The starting design is a 122-residue nanobody modelled against a nitrate ABC transporter ATPase from Coriobacteriia, or possibly one domain of it.

Target sequence: MFDSTKTMREIATEDPLFAEFLVSKGFPFTVDNPITELVTFDDVVNVRQLDRDAFLAEYVEYRAARA

Starting nanobody: QVQLVESGGGMVQPGGSLRLSCAASGFDFEFYLLSWVRRAPGKGPEWVSTILVLLDIPYYADSVKGRFTISRDNAKNTLYLQMNSLKPEDTALYYCARDAGAGPRGRDFDHWGQGTQVTVSS

Predicted complex (target, then binder):
Amino acid sequence: MFDSTKTMREIATEDPLFAEFLVSKGFPFTVDNPITELVTFDDVVNVRQLDRDAFLAEYVEYRAARA
Amino acid sequence: QVQLVESGGGMVQPGGSLRLSCAASGFDFEFYLLSWVRRAPGKGPEWVSTILVLLDIPYYADSVKGRFTISRDNAKNTLYLQMNSLKPEDTALYYCARDAGAGPRGRDFDHWGQGTQVTVSS
Repeated sequence: MFDSTKTMREIATEDPLFAEFLVSKGFPFTVDNPITELVTFDDVVNVRQLDRDAFLAEYVEYRAARA
Repeated sequence: QVQLVESGGGMVQPGGSLRLSCAASGFDFEFYLLSWVRRAPGKGPEWVSTILVLLDIPYYADSVKGRFTISRDNAKNTLYLQMNSLKPEDTALYYCARDAGAGPRGRDFDHWGQGTQVTVSS
């Protein structure tokens, strides 16, 4: 579980695989997208009404399947 | 392909109003900063306004605050600029542009529309 107050750029820098996962889900938070420095994961969860725990569980599965 | 297509320009008298539209396609509209930039005759580009589309947060140049309102309709992938209390100094070719990493105060753009002409004259 990561700090929900971090920007999407901070998250992508610290966990590049999570950034790949986000792109695979249609969230283009790459380091060259300027909104990445202005938006947090909480912002995305709130605006898109995501189930935070379910979304992160999908990431755990995504990470496990990488190998 | 990223496309931005402006419309809604025209001639109006001083004090008049116009609403510009920018139809966006080829990218996920909600996840970008989008701006209006204008070029007056004999001048370089001047940033007018930016919106952080996802969060609906607007930013304005001092010269247009209180007169112009940026907005968007995510269902239509469309950006708007409502221009009120127009002055001759607002005469320009108005472009819709996508920010390229300069932040919400609009200094660098990777895609531009063709522009729509706004002329404010008696």

Residues are numbered sequentially along each chain, not by an antibody scheme. The structures are generated by a model, and every effect on binding is predicted from those interfaces rather than measured.

The nanobody sits across a patch of helices and loops. In its CDR1, Glu30 forms a salt bridge with target Arg48, while Phe31 lies against target Phe27, Pro28, Phe29 and Arg48 and makes a backbone hydrogen bond to target Asn33. Binder Tyr32 rests on target Pro28 and Asn33, and binder Leu33 on target Pro34 and Leu38. In CDR2, Leu52 meets target Ile35 and Val39, Leu54 meets target Val39 and Val47, and Leu55 leans on target Asp43. This design is the first reference, the best so far, on which each round builds.

Round 1 tries Leu54Asp, and in simulations of the complex this variant binds far less favorably than the reference. The leucine lay against target Val39 and Val47, whereas the aspartate variant has no reliable pose. Burying a carboxylate among valines probably costs it water without supplying a polar partner.

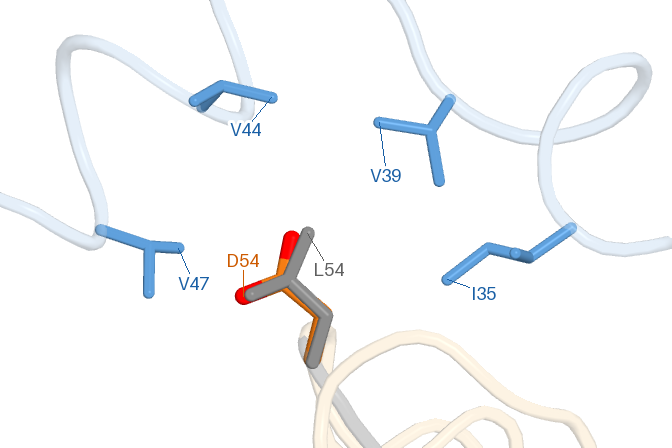
Leu54Asp laid onto the earlier pose, with the old side chain in gray, the new one in orange, and target Ile35, Val39, Val44 and Val47 in blue. Here and below, any dashes link polar atoms that lie close in one sampled model; only those that persist from model to model count as bonds in the text.

For round 2, consider Leu33Asp/Asp99Phe, which is predicted to worsen binding greatly. Binder Leu33 covered target Pro34 and Leu38, while Asp99, in CDR3, only grazed that proline. The variant cannot be placed with confidence. Losing the leucine's nonpolar contact is a plausible cause, but the two substitutions are not separated.

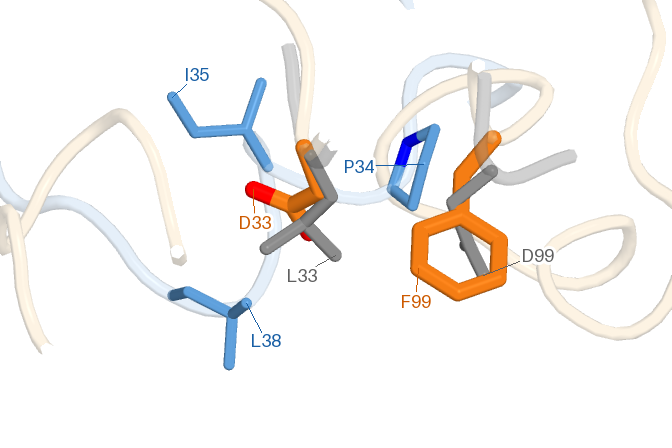
Leu33Asp/Asp99Phe laid onto the earlier pose beside target Pro34, Ile35 and Leu38.

In round 3, predicted affinity after Leu54Tyr stands below that of the reference. The leucine's contacts with target Val39 and Val47 give way to an uncertain pose. Either the ring's bulk or its hydroxyl could be at odds with this nonpolar patch.

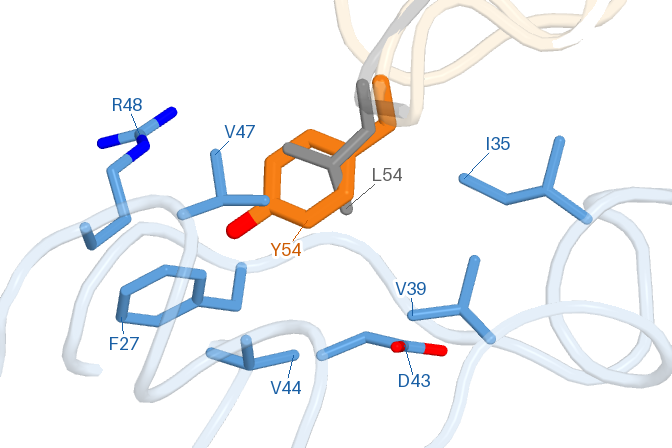
Leu54Tyr among target residues including Val39, Asp43, Val44 and Val47.

Round 4 brings Leu54Phe, and the modelled variant binds more favorably than the reference. The ring keeps target Val39 and Val47 and also reaches Phe29 and Val44, although CDR1 gives up some packing on target Arg48, Asn33 and Pro34. Fuller coverage of the hydrophobic patch likely outweighs those losses, which suggests that tyrosine's trouble was its hydroxyl. Leu54Phe is carried forward.

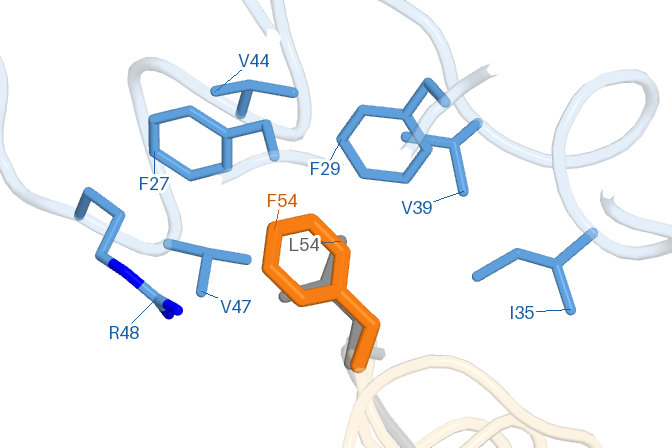
Leu54Phe with target residues including Phe29, Val39, Val44 and Val47.

Take Glu30Arg in round 5, which is expected to weaken binding sharply. Glutamate paired with target Arg48, and with arginine in its place no dependable pose emerges. Two neighboring positive charges presumably repel.

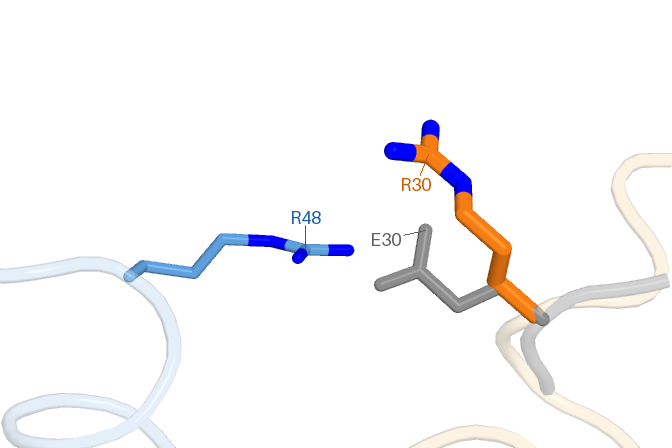
Glu30Arg beside target Arg48.

In round 6, computed affinity after Glu30Gln/Gly101Leu falls far below the reference's. Glutamine only brushes target Arg48, and binder position 101 stays at the fringe of target Pro34. Since glutamine keeps glutamate's shape without its charge, the lost salt bridge is the likelier cause, though the leucine may contribute.

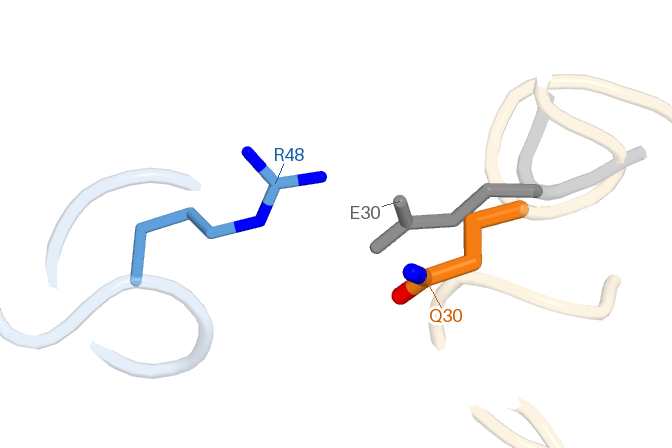
The Glu30Gln substitution next to target Arg48.

Round 7 tests Phe54Arg, which in simulation binds much less favorably than the reference. The ring's contacts with target Phe29, Val39, Val44 and Val47 are replaced by no trustworthy arrangement. Together with the aspartate result, this suggests that the patch tolerates neither charge.

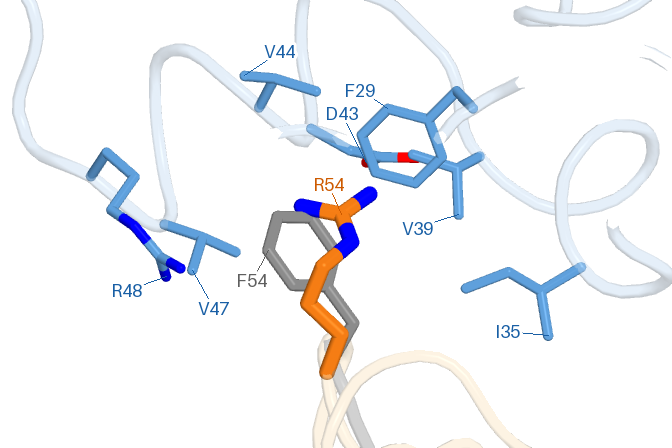
Phe54Arg laid onto the earlier pose, near target Phe29, Val39, Val44, Val47 and Arg48.

Round 8 pairs Glu30Pro/Tyr32Phe, which is predicted to make binding much worse. Proline hardly reaches target Arg48, and binder position 32 skims target Ile35 with either ring. Binder Phe54 gains contact with target Arg48, apparently too little compensation. The missing salt bridge and proline's constraint on the loop could both matter.

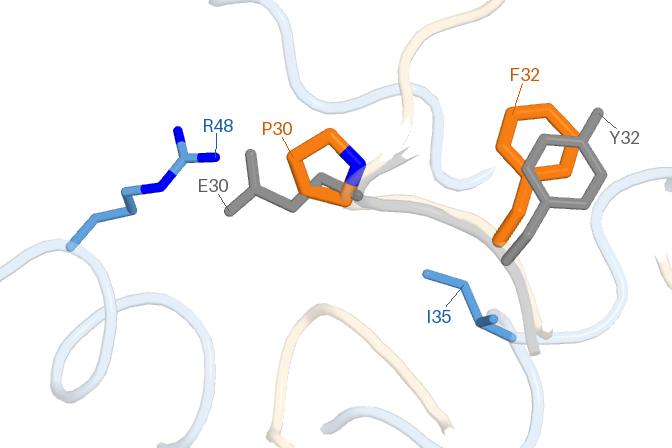
Glu30Pro/Tyr32Phe with target Ile35 and Arg48.

In round 9, modelled affinity after Glu30Ala stands far below that of the reference. Alanine leaves only a faint touch on target Arg48, and renewed packing of binder Phe31 on that arginine and binder Leu33 on target Pro34 does not rescue it. This lone substitution adds neither bulk nor repulsion, making it the cleanest evidence that the salt bridge matters.

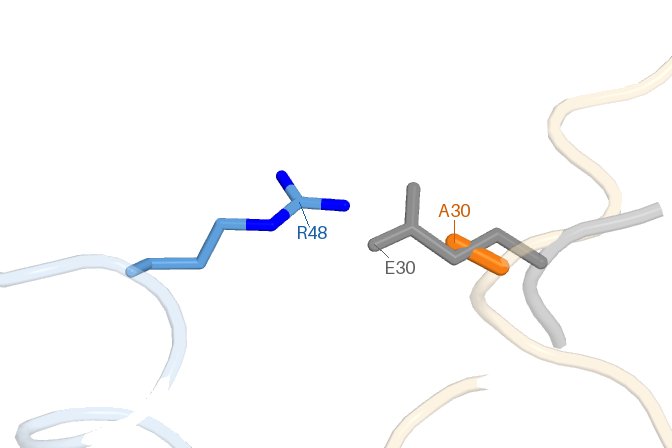
Glu30Ala facing target Arg48.

Round 10 turns to Phe31Val, and the simulated complex is far less favorable than the reference. The phenylalanine spanned target Phe27, Pro28, Phe29 and Ile35, while the valine variant finds no settled pose. Valine is hydrophobic too, but probably too short to cover that surface.

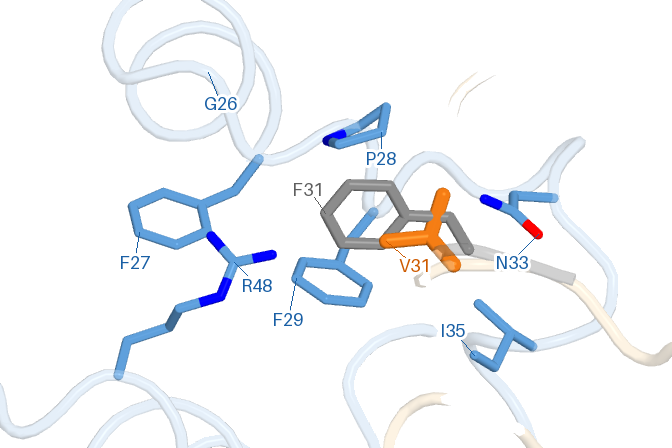
Phe31Val near target residues including Phe27, Pro28, Phe29 and Ile35.

For round 11, consider Asp28Lys/Tyr32Ile, which is computed to worsen binding severely. Binder Asp28 and Tyr32 made only glancing contact with target Pro28 and Ile35, respectively, and the variant's placement is uncertain. Such slight contacts do not explain the loss.

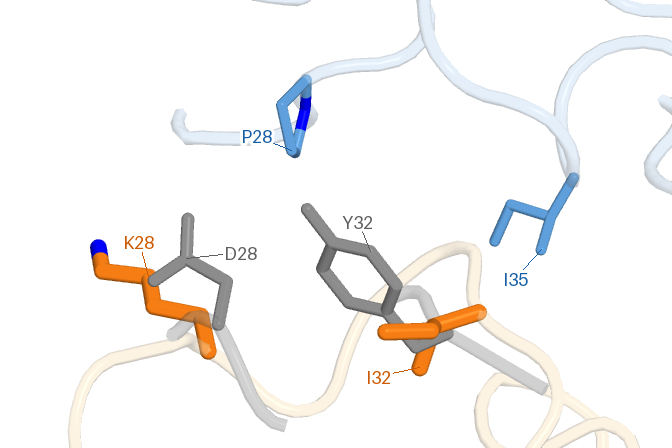
Asp28Lys/Tyr32Ile laid onto the earlier pose beside target Pro28 and Ile35.

In round 12, expected affinity after Phe31Leu/Gly101Ser lies far below the reference's. The ring that covered target Phe27, Pro28, Phe29 and Ile35 is gone, as is a glycine that skirted target Pro34, and no clear pose remains. The resemblance to Phe31Val points toward the lost ring, without clearing the serine.

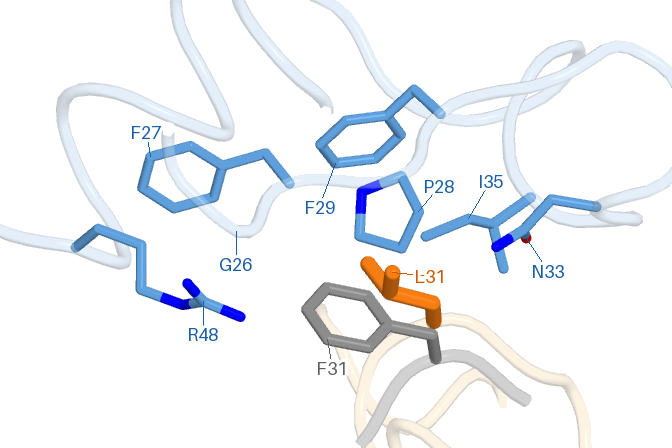
The Phe31Leu substitution with target Phe27, Pro28, Phe29, Asn33 and Ile35 nearby.

Round 13 combines Tyr32Met/Phe54Trp, and the variant is modelled to bind far less favorably than the reference. Binder Tyr32 scarcely met target Ile35, whereas Phe54 was well seated on target Phe29 and the valines. The new pose is unreliable. Tryptophan may be too large for the patch, although methionine could also disturb CDR1.

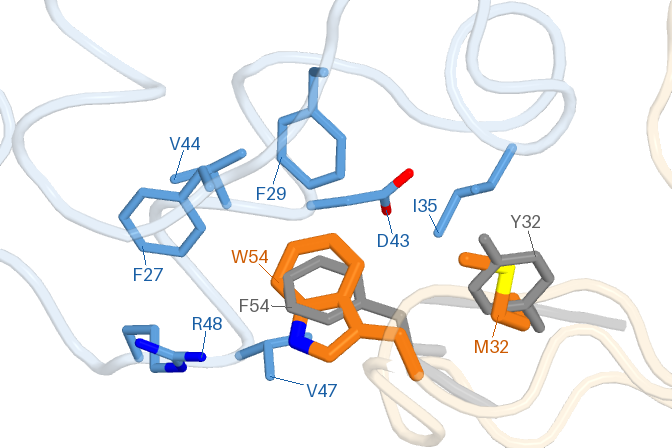
Tyr32Met/Phe54Trp among target residues including Phe29, Ile35, Val44 and Val47.

Take Asp99Pro in round 14, which is predicted to improve binding. Either residue only grazes target Pro34, but binder Ala102 now settles against target Glu37. The benefit seems indirect: proline may shape CDR3 favorably, or removing a negative charge may ease the approach to that glutamate. Asp99Pro joins Leu54Phe in the reference.

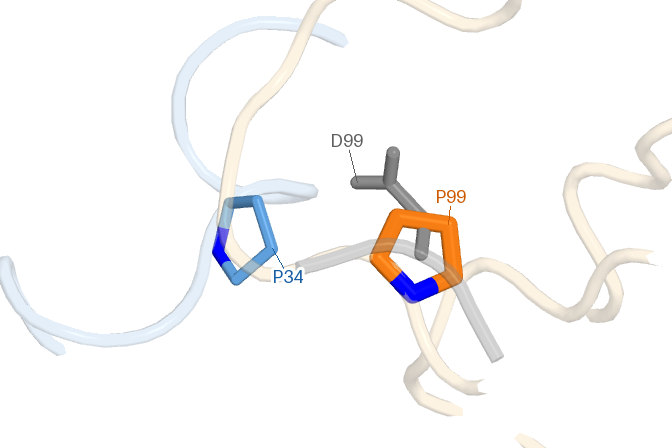
Asp99Pro beside target Pro34.

In round 15, computed affinity after Asp28Phe/Tyr32Ala stands above that of the reference. Binder Phe28 lies against target Pro28, which the aspartate hardly reached. Binder Ala32 gives up the contact that tyrosine makes with target Asn33 in the current reference and just brushes target Ile35, while binder Leu33 regains target Pro34. Aromatic rings often sit well on proline, but neither substitution can take sole credit. Both are carried forward.

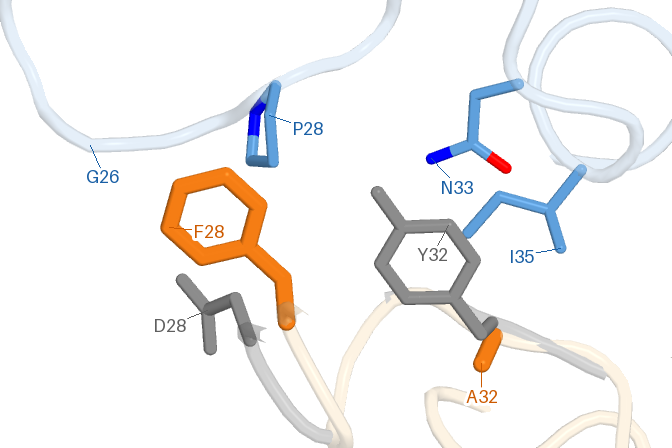
Asp28Phe/Tyr32Ala with target Gly26, Pro28, Asn33 and Ile35.

Round 16 tries Leu55Lys, which in simulation binds far less favorably than the reference. Leucine rested on target Asp43, whereas lysine only skims it and target Leu38, forming no salt bridge. Binder Phe28 and Glu30 pick up contacts, but Phe31 loses its hydrogen bond to target Asn33 and its packing on Ile35, and binder Phe54 loses target Val44. The interface appears to shift at the expense of its central contacts.

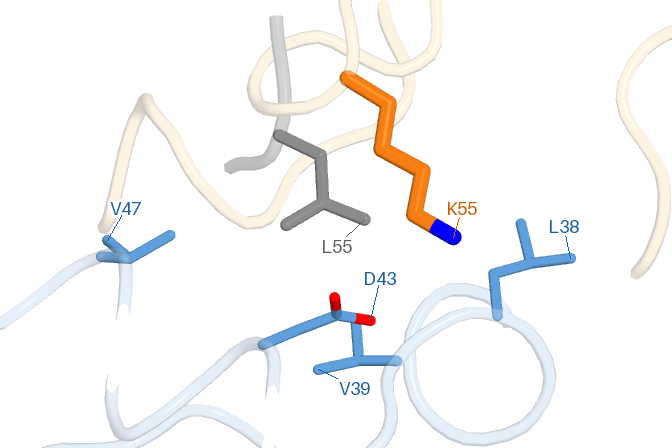
Leu55Lys near target Leu38, Val39, Asp43 and Val47.

For round 17, consider Phe54Ile, which is expected to worsen binding. In this reference the ring touches target Val39, Val44 and Val47, and isoleucine keeps only Val47. Binder Leu52 moves from target Leu38 to Val39, and binder Phe31 gains target Arg48. Like leucine, isoleucine probably underfills the patch.

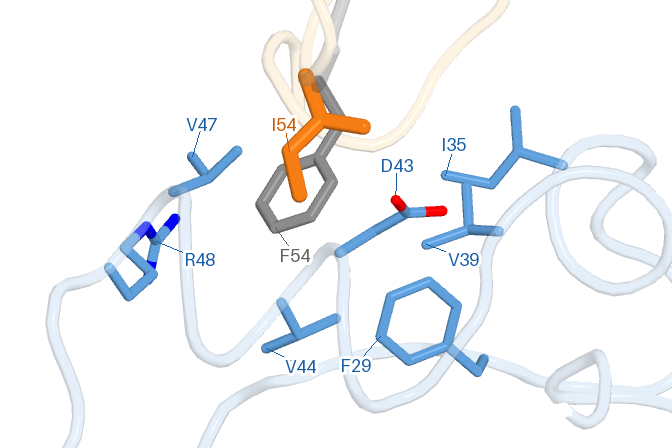
Phe54Ile among target residues including Val39, Val44 and Val47.

In round 18, predicted affinity after Leu55Arg stands far below that of the reference. Arginine keeps leucine's contact with target Asp43 and adds both a salt bridge to it and a hydrogen bond to the backbone of target Leu38. Yet binder Phe31 again loses its Asn33 hydrogen bond and Ile35 contact on the target, and binder Leu33 leaves target Pro34. The new polar contacts seemingly cannot repay the disruption of CDR1.

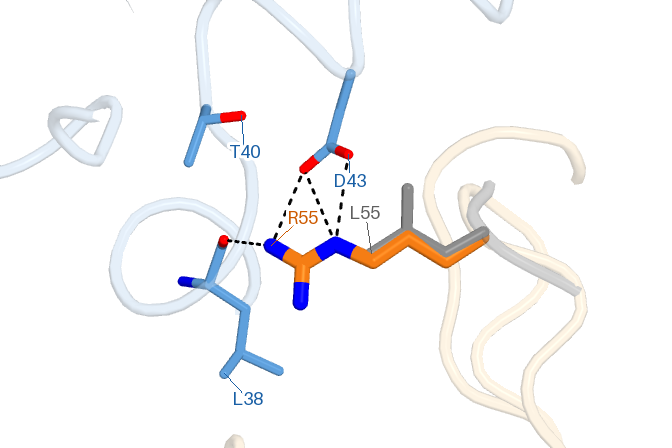
Leu55Arg, with the old binder laid onto the new pose, beside target Leu38, Thr40 and Asp43.

The best design overall is the round 15 reference, Asp28Phe/Tyr32Ala/Leu54Phe/Asp99Pro. It has a confidently modelled interface and is predicted to bind far better than the start.

Final nanobody: QVQLVESGGGMVQPGGSLRLSCAASGFFFEFALLSWVRRAPGKGPEWVSTILVFLDIPYYADSVKGRFTISRDNAKNTLYLQMNSLKPEDTALYYCARPAGAGPRGRDFDHWGQGTQVTVSS

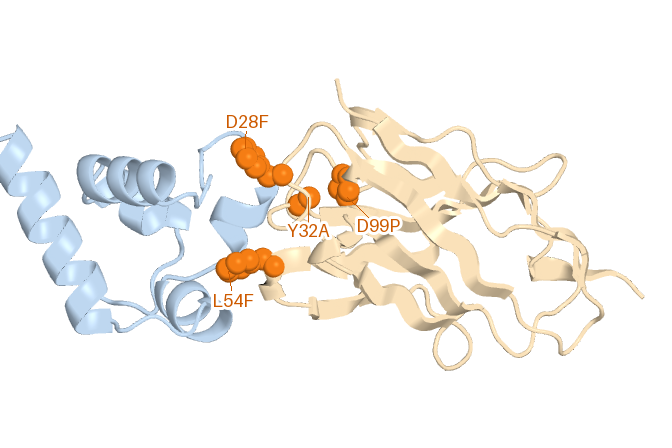
The whole final complex, with the target in pale blue, the binder in pale orange and the side chains that differ from the start as orange spheres.

Against this target, the predictions favor a largely hydrophobic interface with one well-placed charge. That means glutamate at binder position 30 for target Arg48, phenylalanine at 31 for the target's Phe27 to Phe29 loop and Ile35, and phenylalanine at 54 for target Val39, Val44 and Val47. Binder leucines at 33, 52 and 55 cover target Pro34, Ile35, Leu38 and Asp43. At the binder's edges, the predictions prefer Phe28 together with Ala32, and Pro99 with Ala102 resting on target Pro34 and Glu37.

They disfavor losing the negative charge at binder position 30, shrinking the ring at 31, and putting a charged, hydroxyl-bearing or smaller aliphatic side chain at 54. They also disfavor a positive residue at 55, however inviting target Asp43 looks, so a new salt bridge should be judged by what happens to the rest of the interface.